# Designing a minibinder for a Burkholderiales plasmid stabilization protein

Target sequence: MSGNFKVRYTDEARNDLIELFDFLLQEAETIEDFDHAQDAIDTLRDEVEHRLGRAPFLYRKSSAGSVFQRELIIPLRGRGYVALYEIENAGTVTVLALRHQREDDYH

Starting binder: MEEKEKEKLIKRLMEKLERMIPLADFLMGGDDDEDDKKEMKRWMKRRLERFFEKLDKVIDQALEELDEREEEERRQ

A model of the two together, with the target as the first chain:
Amino acid sequence: MSGNFKVRYTDEARNDLIELFDFLLQEAETIEDFDHAQDAIDTLRDEVEHRLGRAPFLYRKSSAGSVFQRELIIPLRGRGYVALYEIENAGTVTVLALRHQREDDYH
Amino acid sequence: MEEKEKEKLIKRLMEKLERMIPLADFLMGGDDDEDDKKEMKRWMKRRLERFFEKLDKVIDQALEELDEREEEERRQ
């Protein structure tokens, strides 16, 4: 009963992750830079799947989307990301998009 | 140069390649409707190919730097 939702990603959300990866790789010049880029994507996946797989109803509803849309804020090394998601029936969470955190997300 | 330093660099290379395979599968996967998404998958594949090309160049440069240090140490 406690907290095992299946987490899915839309193609739009996967594309958002690829664009983030490309952005990080544009500036990569060392092997360590590649580690950081891979780590960033892995960390975002781990946070999304862990937190939304356990308790997707704990996080705030989106003010701009449909009544079923919610937002998860993921802090990552001084900058943050926002995962937009919906809780679907039957224990499934669908991640719709990911974006950089904006200043108004703090309020 | 010590064999341990070259072995360490090769191990890091193998780890990055091993990490990239499941990441690429995740980024390109999840097709509930595969016919509609073939163009996006080809586009995503081309972007990941650029990643491998850049990684290969960075690794070649690191290996060249290690060989140059070995040559300098022999001269001293």
């Amino acid at each position: 009963m406690s907290g095992n939702f299946k987490v899915r990603y839309t193609d739009e959300a996967r594309n958002d992750l690829i664009e983030l990866f490309d952005f990080l790789l544009q500036e990569a010049e060392t092997i360590e830079d590649f580690d950081h880029a891979q780590d960033a994507i892995d960390t975002l996946r781990d946070e999304v799947e862990h937190r939304l797989g356990r308790a997707p109803f704990l996080y705030r509803k989106s003010s701009a989307g449909s009544v079923f849309q919610r937002e998860l804020i993921i802090p990552l090394r001084g900058r943050g990301y926002v995962a937009l998601y919906e809780i679907e029936n039957a224990g499934t969470v669908t991640v719709l998009a990911l974006r950089h955190q904006r200043e108004d997300d703090y309020h | 140069m010590e064999e341990k330093e070259k072995e360490k660099l090769i191990k890091r290379l193998m780890e990055k390649l091993e990490r990239m395979i499941p990441l690429a599968d995740f980024l390109m996967g999840g097709d509930d409707d595969e016919d509609d998404k073939k163009e996006m998958k080809r586009w995503m594949k081309r972007r990941l190919e650029r990643f491998f090309e850049k990684l290969d160049k960075v690794i070649d440069q690191a290996l060249e730097e290690l060989d140059e240090r070995e040559e300098e140490e022999r001269r001293q």

Every structure and binding outcome here is a computed prediction, not a measurement.

## Round 1: Leu23Trp

The starting binder, our first reference, cannot be placed reliably on the target, so Leu23 in its first helix has no known partners. Changing it to bulky tryptophan is expected to reduce affinity. The placement stays uncertain, and the change is dropped.

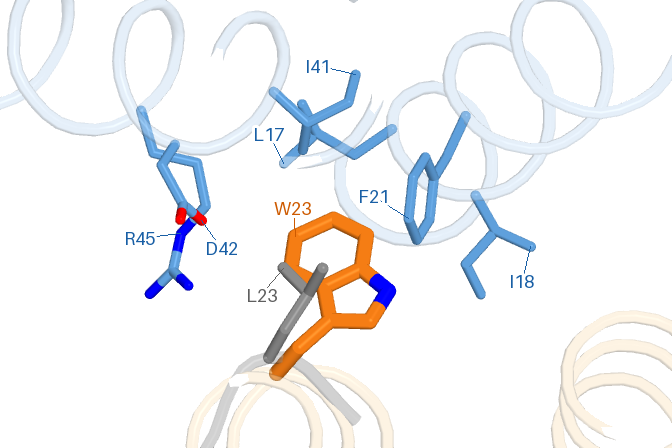
Leu23Trp, with the old side chain gray, the new one orange and target residues, including Phe21 and Ile41, blue. Here and below, any dashes link polar atoms that lie close in one sampled model; some don't hold up in repeat predictions, and the text doesn't count them.

## Round 2: Phe51Tyr

This change adds a hydroxyl to a ring in the binder's second helix whose contacts are unknown. Predicted affinity is essentially unchanged. No dependable pose emerges, and Phe51 stays.

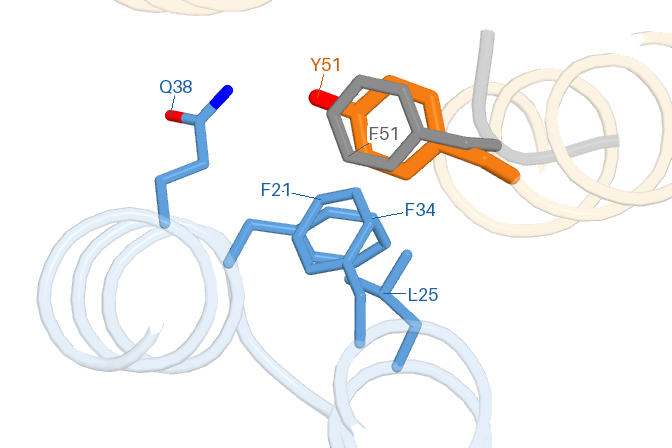
Phe51Tyr near target Phe21, Leu25 and Phe34.

## Round 3: Phe26Thr + Arg50Tyr

The binder's first helix loses a ring and its second trades a charge for one, both at sites without established contacts. The variant is less likely to bind, by the model. With its position unresolved, neither change can be singled out, and both are discarded.

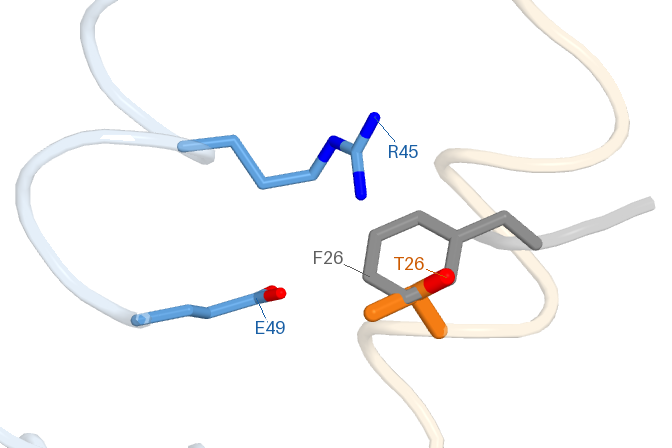
Phe26Thr near target Arg45 and Glu49, with the old binder overlaid on the new pose.

## Round 4: Phe26Leu

Binder Phe26, its partners still unknown, becomes hydrophobic leucine. Affinity is expected to fall, so phenylalanine stays. The ring's size or shape may matter, though the uncertain pose cannot show how.

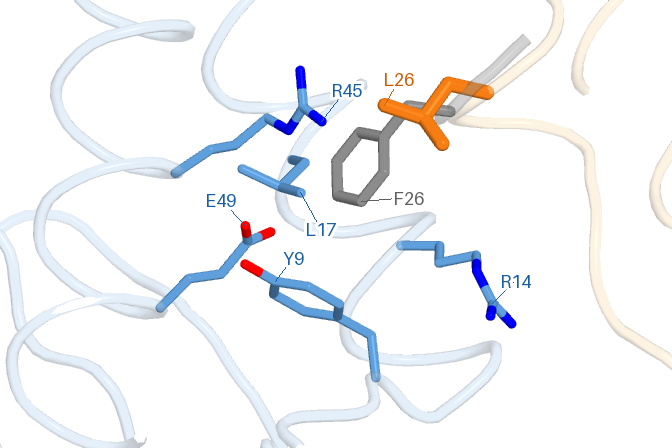
Phe26Leu near target Tyr9, Leu17 and Arg45.

## Round 5: Leu23Ala

Binder Leu23, likewise unplaced, is trimmed to alanine. By the model, binding becomes less likely, and leucine is retained. There are no trustworthy contacts to read, but losses with both tryptophan and alanine suggest a preference for medium size.

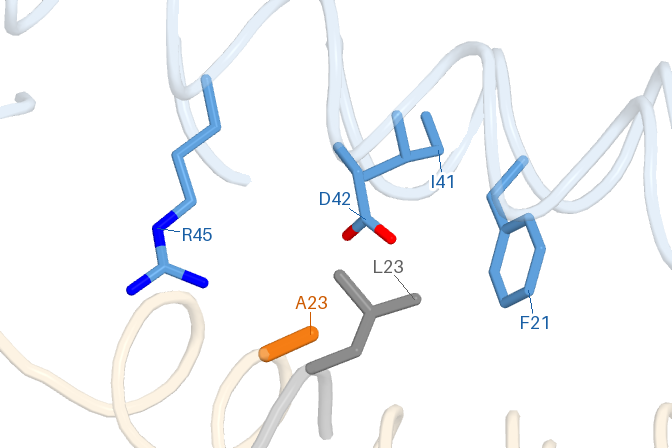
Leu23Ala near target Phe21 and Ile41.

## Round 6: Phe26Asp + Phe51Met

Two binder rings without assigned partners give way to an acid and a flexible hydrophobic chain. The pair is expected to reduce affinity and is set aside. The pose remains too uncertain to explain why.

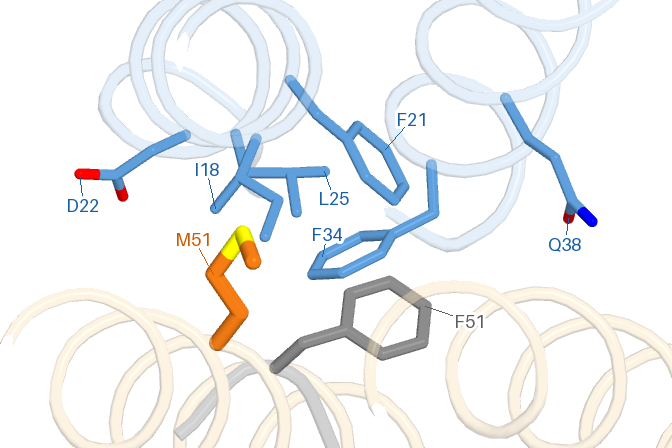
Phe51Met near target Phe21, Leu25 and Phe34.

## Round 7: Arg47Lys + Ile59Ala

Both changes lie in the binder's second helix, where no contacts are yet established. This variant is more likely to bind, by the model, and becomes the reference.

A credible pose now appears. Binder Lys47 rests against target Ile18 and forms a salt bridge with target Asp22, while binder Ala59 makes no consistent contact. Lysine's hydrocarbon stem and charged tip suit such a mixed surface, but the gain could come from either change.

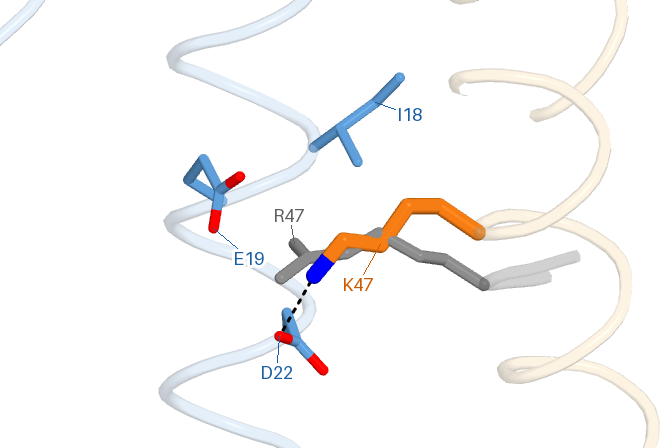
Arg47Lys near target Ile18, Glu19 and Asp22.

## Round 8: Leu9Ala + Phe26Tyr

In the reference's first helix, Leu9 touches target Ile31, and Phe26 nestles against target Tyr9, Leu17 and Arg45. Shortening one and adding a hydroxyl to the other is expected to reduce affinity sharply. The pose becomes unreliable, perhaps through lost hydrophobic contact or a poorly accommodated hydroxyl. Neither change is kept.

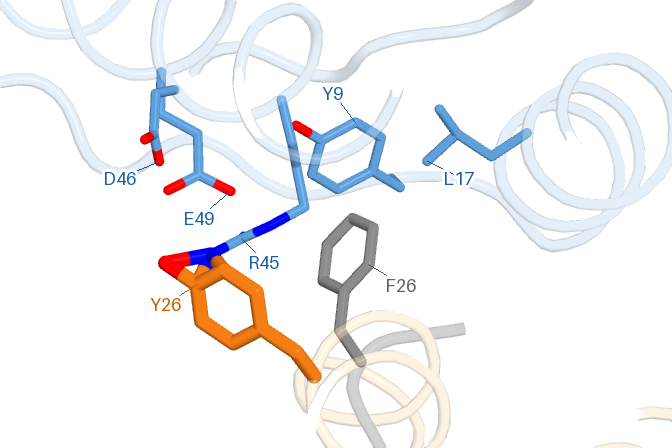
Phe26Tyr near target Tyr9, Leu17 and Arg45.

## Round 9: Lys41Arg

Lys41, in the binder's second helix, pairs with target Asp11 close to the positive target Arg14. Arginine preserves the charge, yet the model finds binding less likely, so lysine stays.

Arg41 holds no lasting contact. Binder Met40 moves from target Asp11 to Ile18, and binder Phe51 gains target Phe34, while binder Leu13 and Met44 lose target Ile31 and Ile18, respectively. The broader charged group may fit poorly beside the target's arginine.

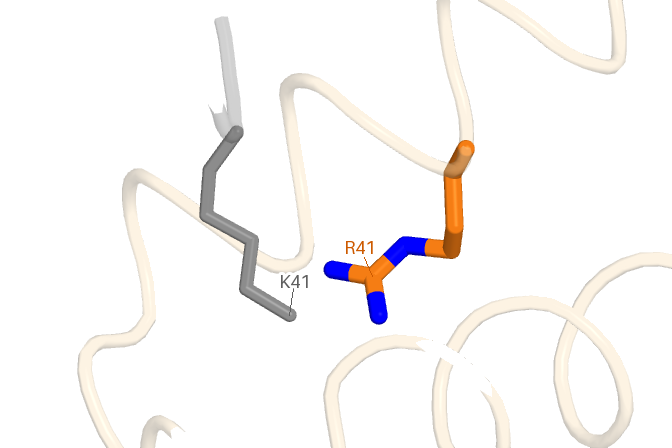
Lys41Arg, with the old binder overlaid on the new pose and no target residue close enough to draw.

## Round 10: Lys16Glu + Arg19Tyr

In the binder's first helix, Lys16 forms a salt bridge with target Asp35 and a backbone hydrogen bond with target Gln38. Binder Arg19 touches Gln38 and bridges to target Asp39 and Asp42. Replacing both is expected to lower affinity, and the reference stands.

The model can no longer settle on a pose. Removing two positive charges and introducing a negative one probably suits this acidic stretch badly.

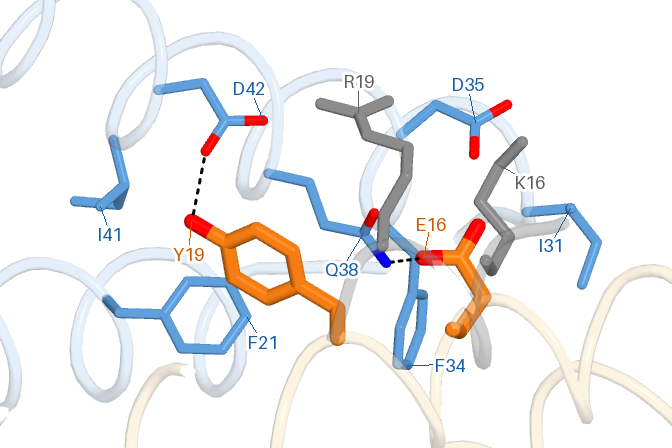
Lys16Glu + Arg19Tyr near target Asp35, Gln38 and Asp42.

## Round 11: Leu23Ile + Lys37Arg

Binder Leu23 lies against target Phe21 and Ile41, and Lys37, in the binder's second helix, pairs with target Asp11. These conservative changes leave the predicted likelihood of binding about level and are not adopted.

Ile23 touches target Gln38 instead, and Arg37 keeps the salt bridge but approaches target Arg14. Binder Lys16 gains target Ile31 and Phe34, while binder Met20 loses Phe34 and Lys41 loses Asp11. Gains and losses may roughly cancel.

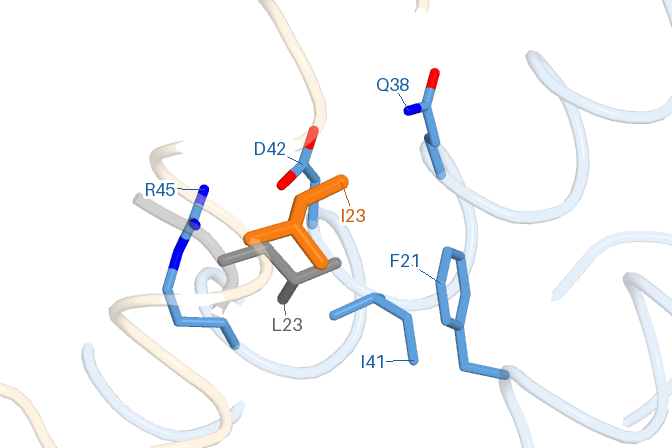
Leu23Ile near target Phe21, Gln38 and Ile41.

## Round 12: Arg12Met + Arg19Glu

Arg12, in the binder's first helix, touches target Ile31 and pairs with target Glu32, while binder Arg19 bridges to target Asp39 and Asp42. With both replaced, expected affinity is much the same, so the reference is retained.

Met12 still touches Ile31, but Glu19 sits near the like-charged target Asp35. The pose shifts: binder Trp43, Leu48 and Phe51 gain target Phe21, Phe34 and Ala28, respectively, while binder Leu9, Leu13 and Lys16 lose contacts. New hydrophobic packing may offset the missing salt bridges, which makes Arg19 look dispensable in this arrangement.

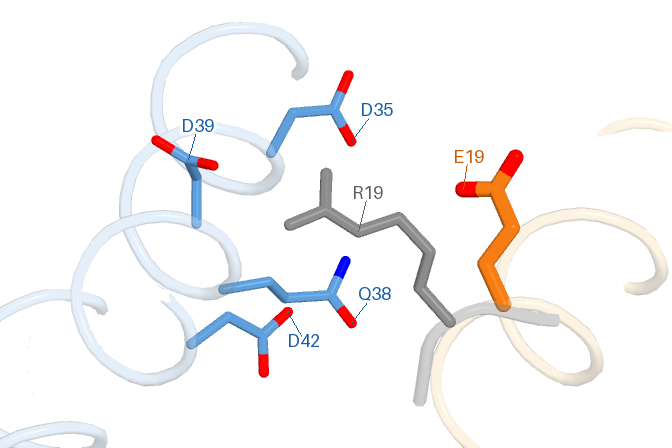
Arg19Glu near target Asp35, Asp39 and Asp42.

## Round 13: Lys16Ser + Leu27Asp

Binder Lys16 engages target Asp35 and Gln38, and Leu27, farther along the same helix, covers target Leu17 and Ile18. The variant is far less likely to bind, by the model, and is discarded.

Its placement is now uncertain. Serine cannot form a salt bridge, and aspartate would bring charge to a hydrophobic patch; either could account for the loss.

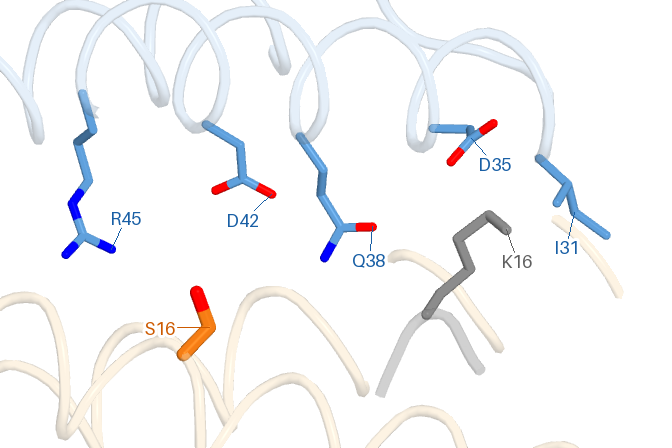
Lys16Ser near target Asp35 and Gln38, with the variant overlaid on the earlier pose.

## Round 14: Met20Leu

Met20, in the binder's first helix, contacts target Phe21 and Phe34. Leucine is expected to enhance affinity, and this variant becomes the reference. Leu20 touches the same two rings, so the contacts alone do not explain the gain. Its branched, less flexible side chain may fit them more snugly.

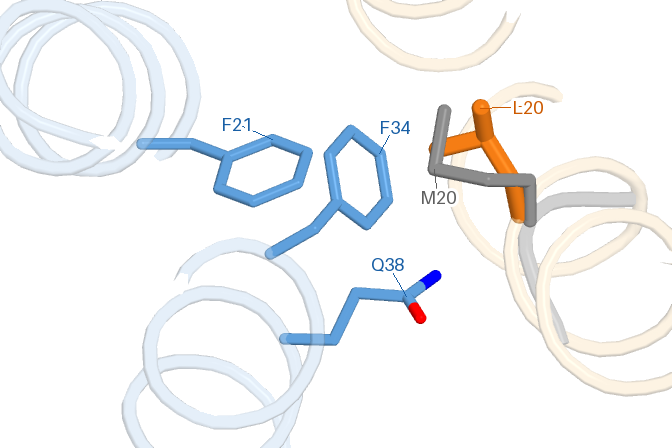
Met20Leu near target Phe21 and Phe34.

## Round 15: Phe51Ile + Leu55Phe

In the binder's second helix, Phe51 touches target Ile18, Phe21, Asp22 and Leu25, and Leu55 touches target Phe34. Together the changes are expected to enhance affinity greatly, and both enter the reference.

Ile51 meets only hydrophobic target residues, Phe21, Leu25 and Phe34, while Phe55 spans target Ile31 and Phe34. Binder Arg19 and Leu23 gain interactions with target Gln38, and binder Lys47 reaches target Glu19. Moving the ring one helical turn plausibly matches the surface better, although neither change is tested alone.

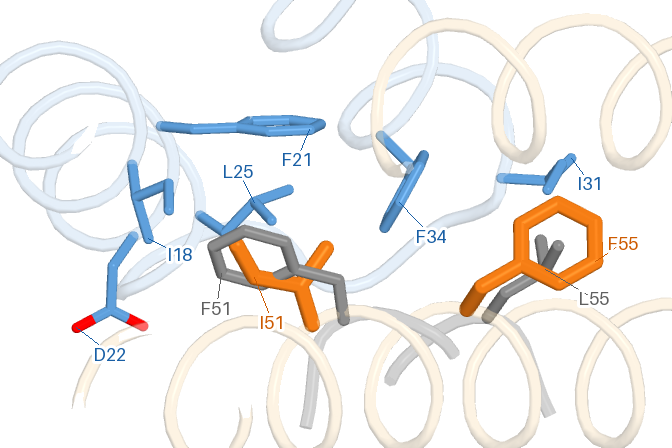
Phe51Ile + Leu55Phe near target Phe21, Leu25, Ile31 and Phe34.

## Round 16: Leu23Glu + Lys47Arg

Binder Leu23 now contacts target Phe21, Gln38 and Ile41, and binder Lys47 lies along target Ile18 and Glu19. By the model, these changes make binding much less likely, so neither is kept.

The pose is no longer dependable. Burying glutamate against hydrophobic residues is probably costly, but restoring the starting arginine may also contribute.

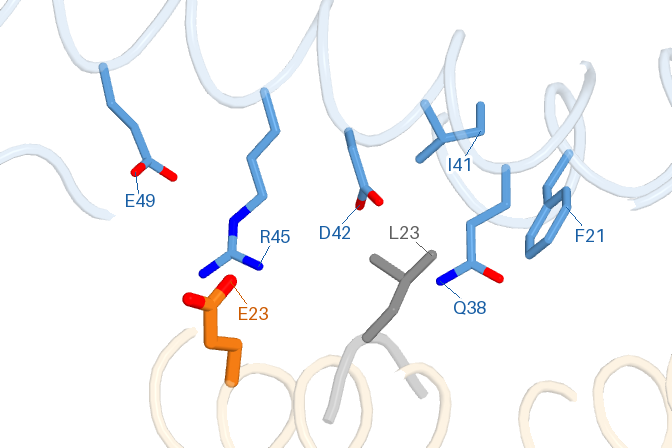
Leu23Glu near target Phe21, Gln38 and Ile41, with the variant overlaid on the earlier pose.

## The resulting design

The best design comes from round 15 and carries Met20Leu + Arg47Lys + Phe51Ile + Leu55Phe + Ile59Ala. It has a confidently predicted interface and is far more likely to bind than the starting binder, by the model.

Final binder: MEEKEKEKLIKRLMEKLERLIPLADFLMGGDDDEDDKKEMKRWMKRKLERIFEKFDKVADQALEELDEREEEERRQ

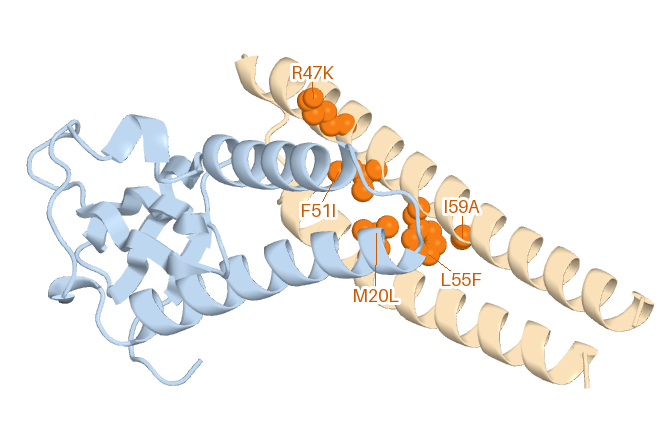
The final complex, with the target pale blue, the binder pale orange and side chains that differ from the start as orange spheres.

## What this target wants

The predictions favor two helices covering the target's hydrophobic surface. Binder Leu20, Leu23 and Ile51 supply medium aliphatic side chains around target Phe21, and binder Phe55 and Val58 cover target Ile31 and Phe34. Binder Phe26 and Leu27 meet target Leu17, while binder Met44 and Leu48 meet target Ile18.

Positive side chains suit the acidic border: binder Lys16 faces target Asp35, binder Lys41 faces target Asp11, and the seemingly more replaceable binder Arg19 faces target Asp39 and Asp42. Lysine is favored over arginine at binder position 41, and possibly at 47.

The predictions argue against very large or very small residues at binder position 23 and against replacing Phe26. Acids at binder positions 16, 23 and 27 also look unfavorable, though that evidence comes only from paired changes.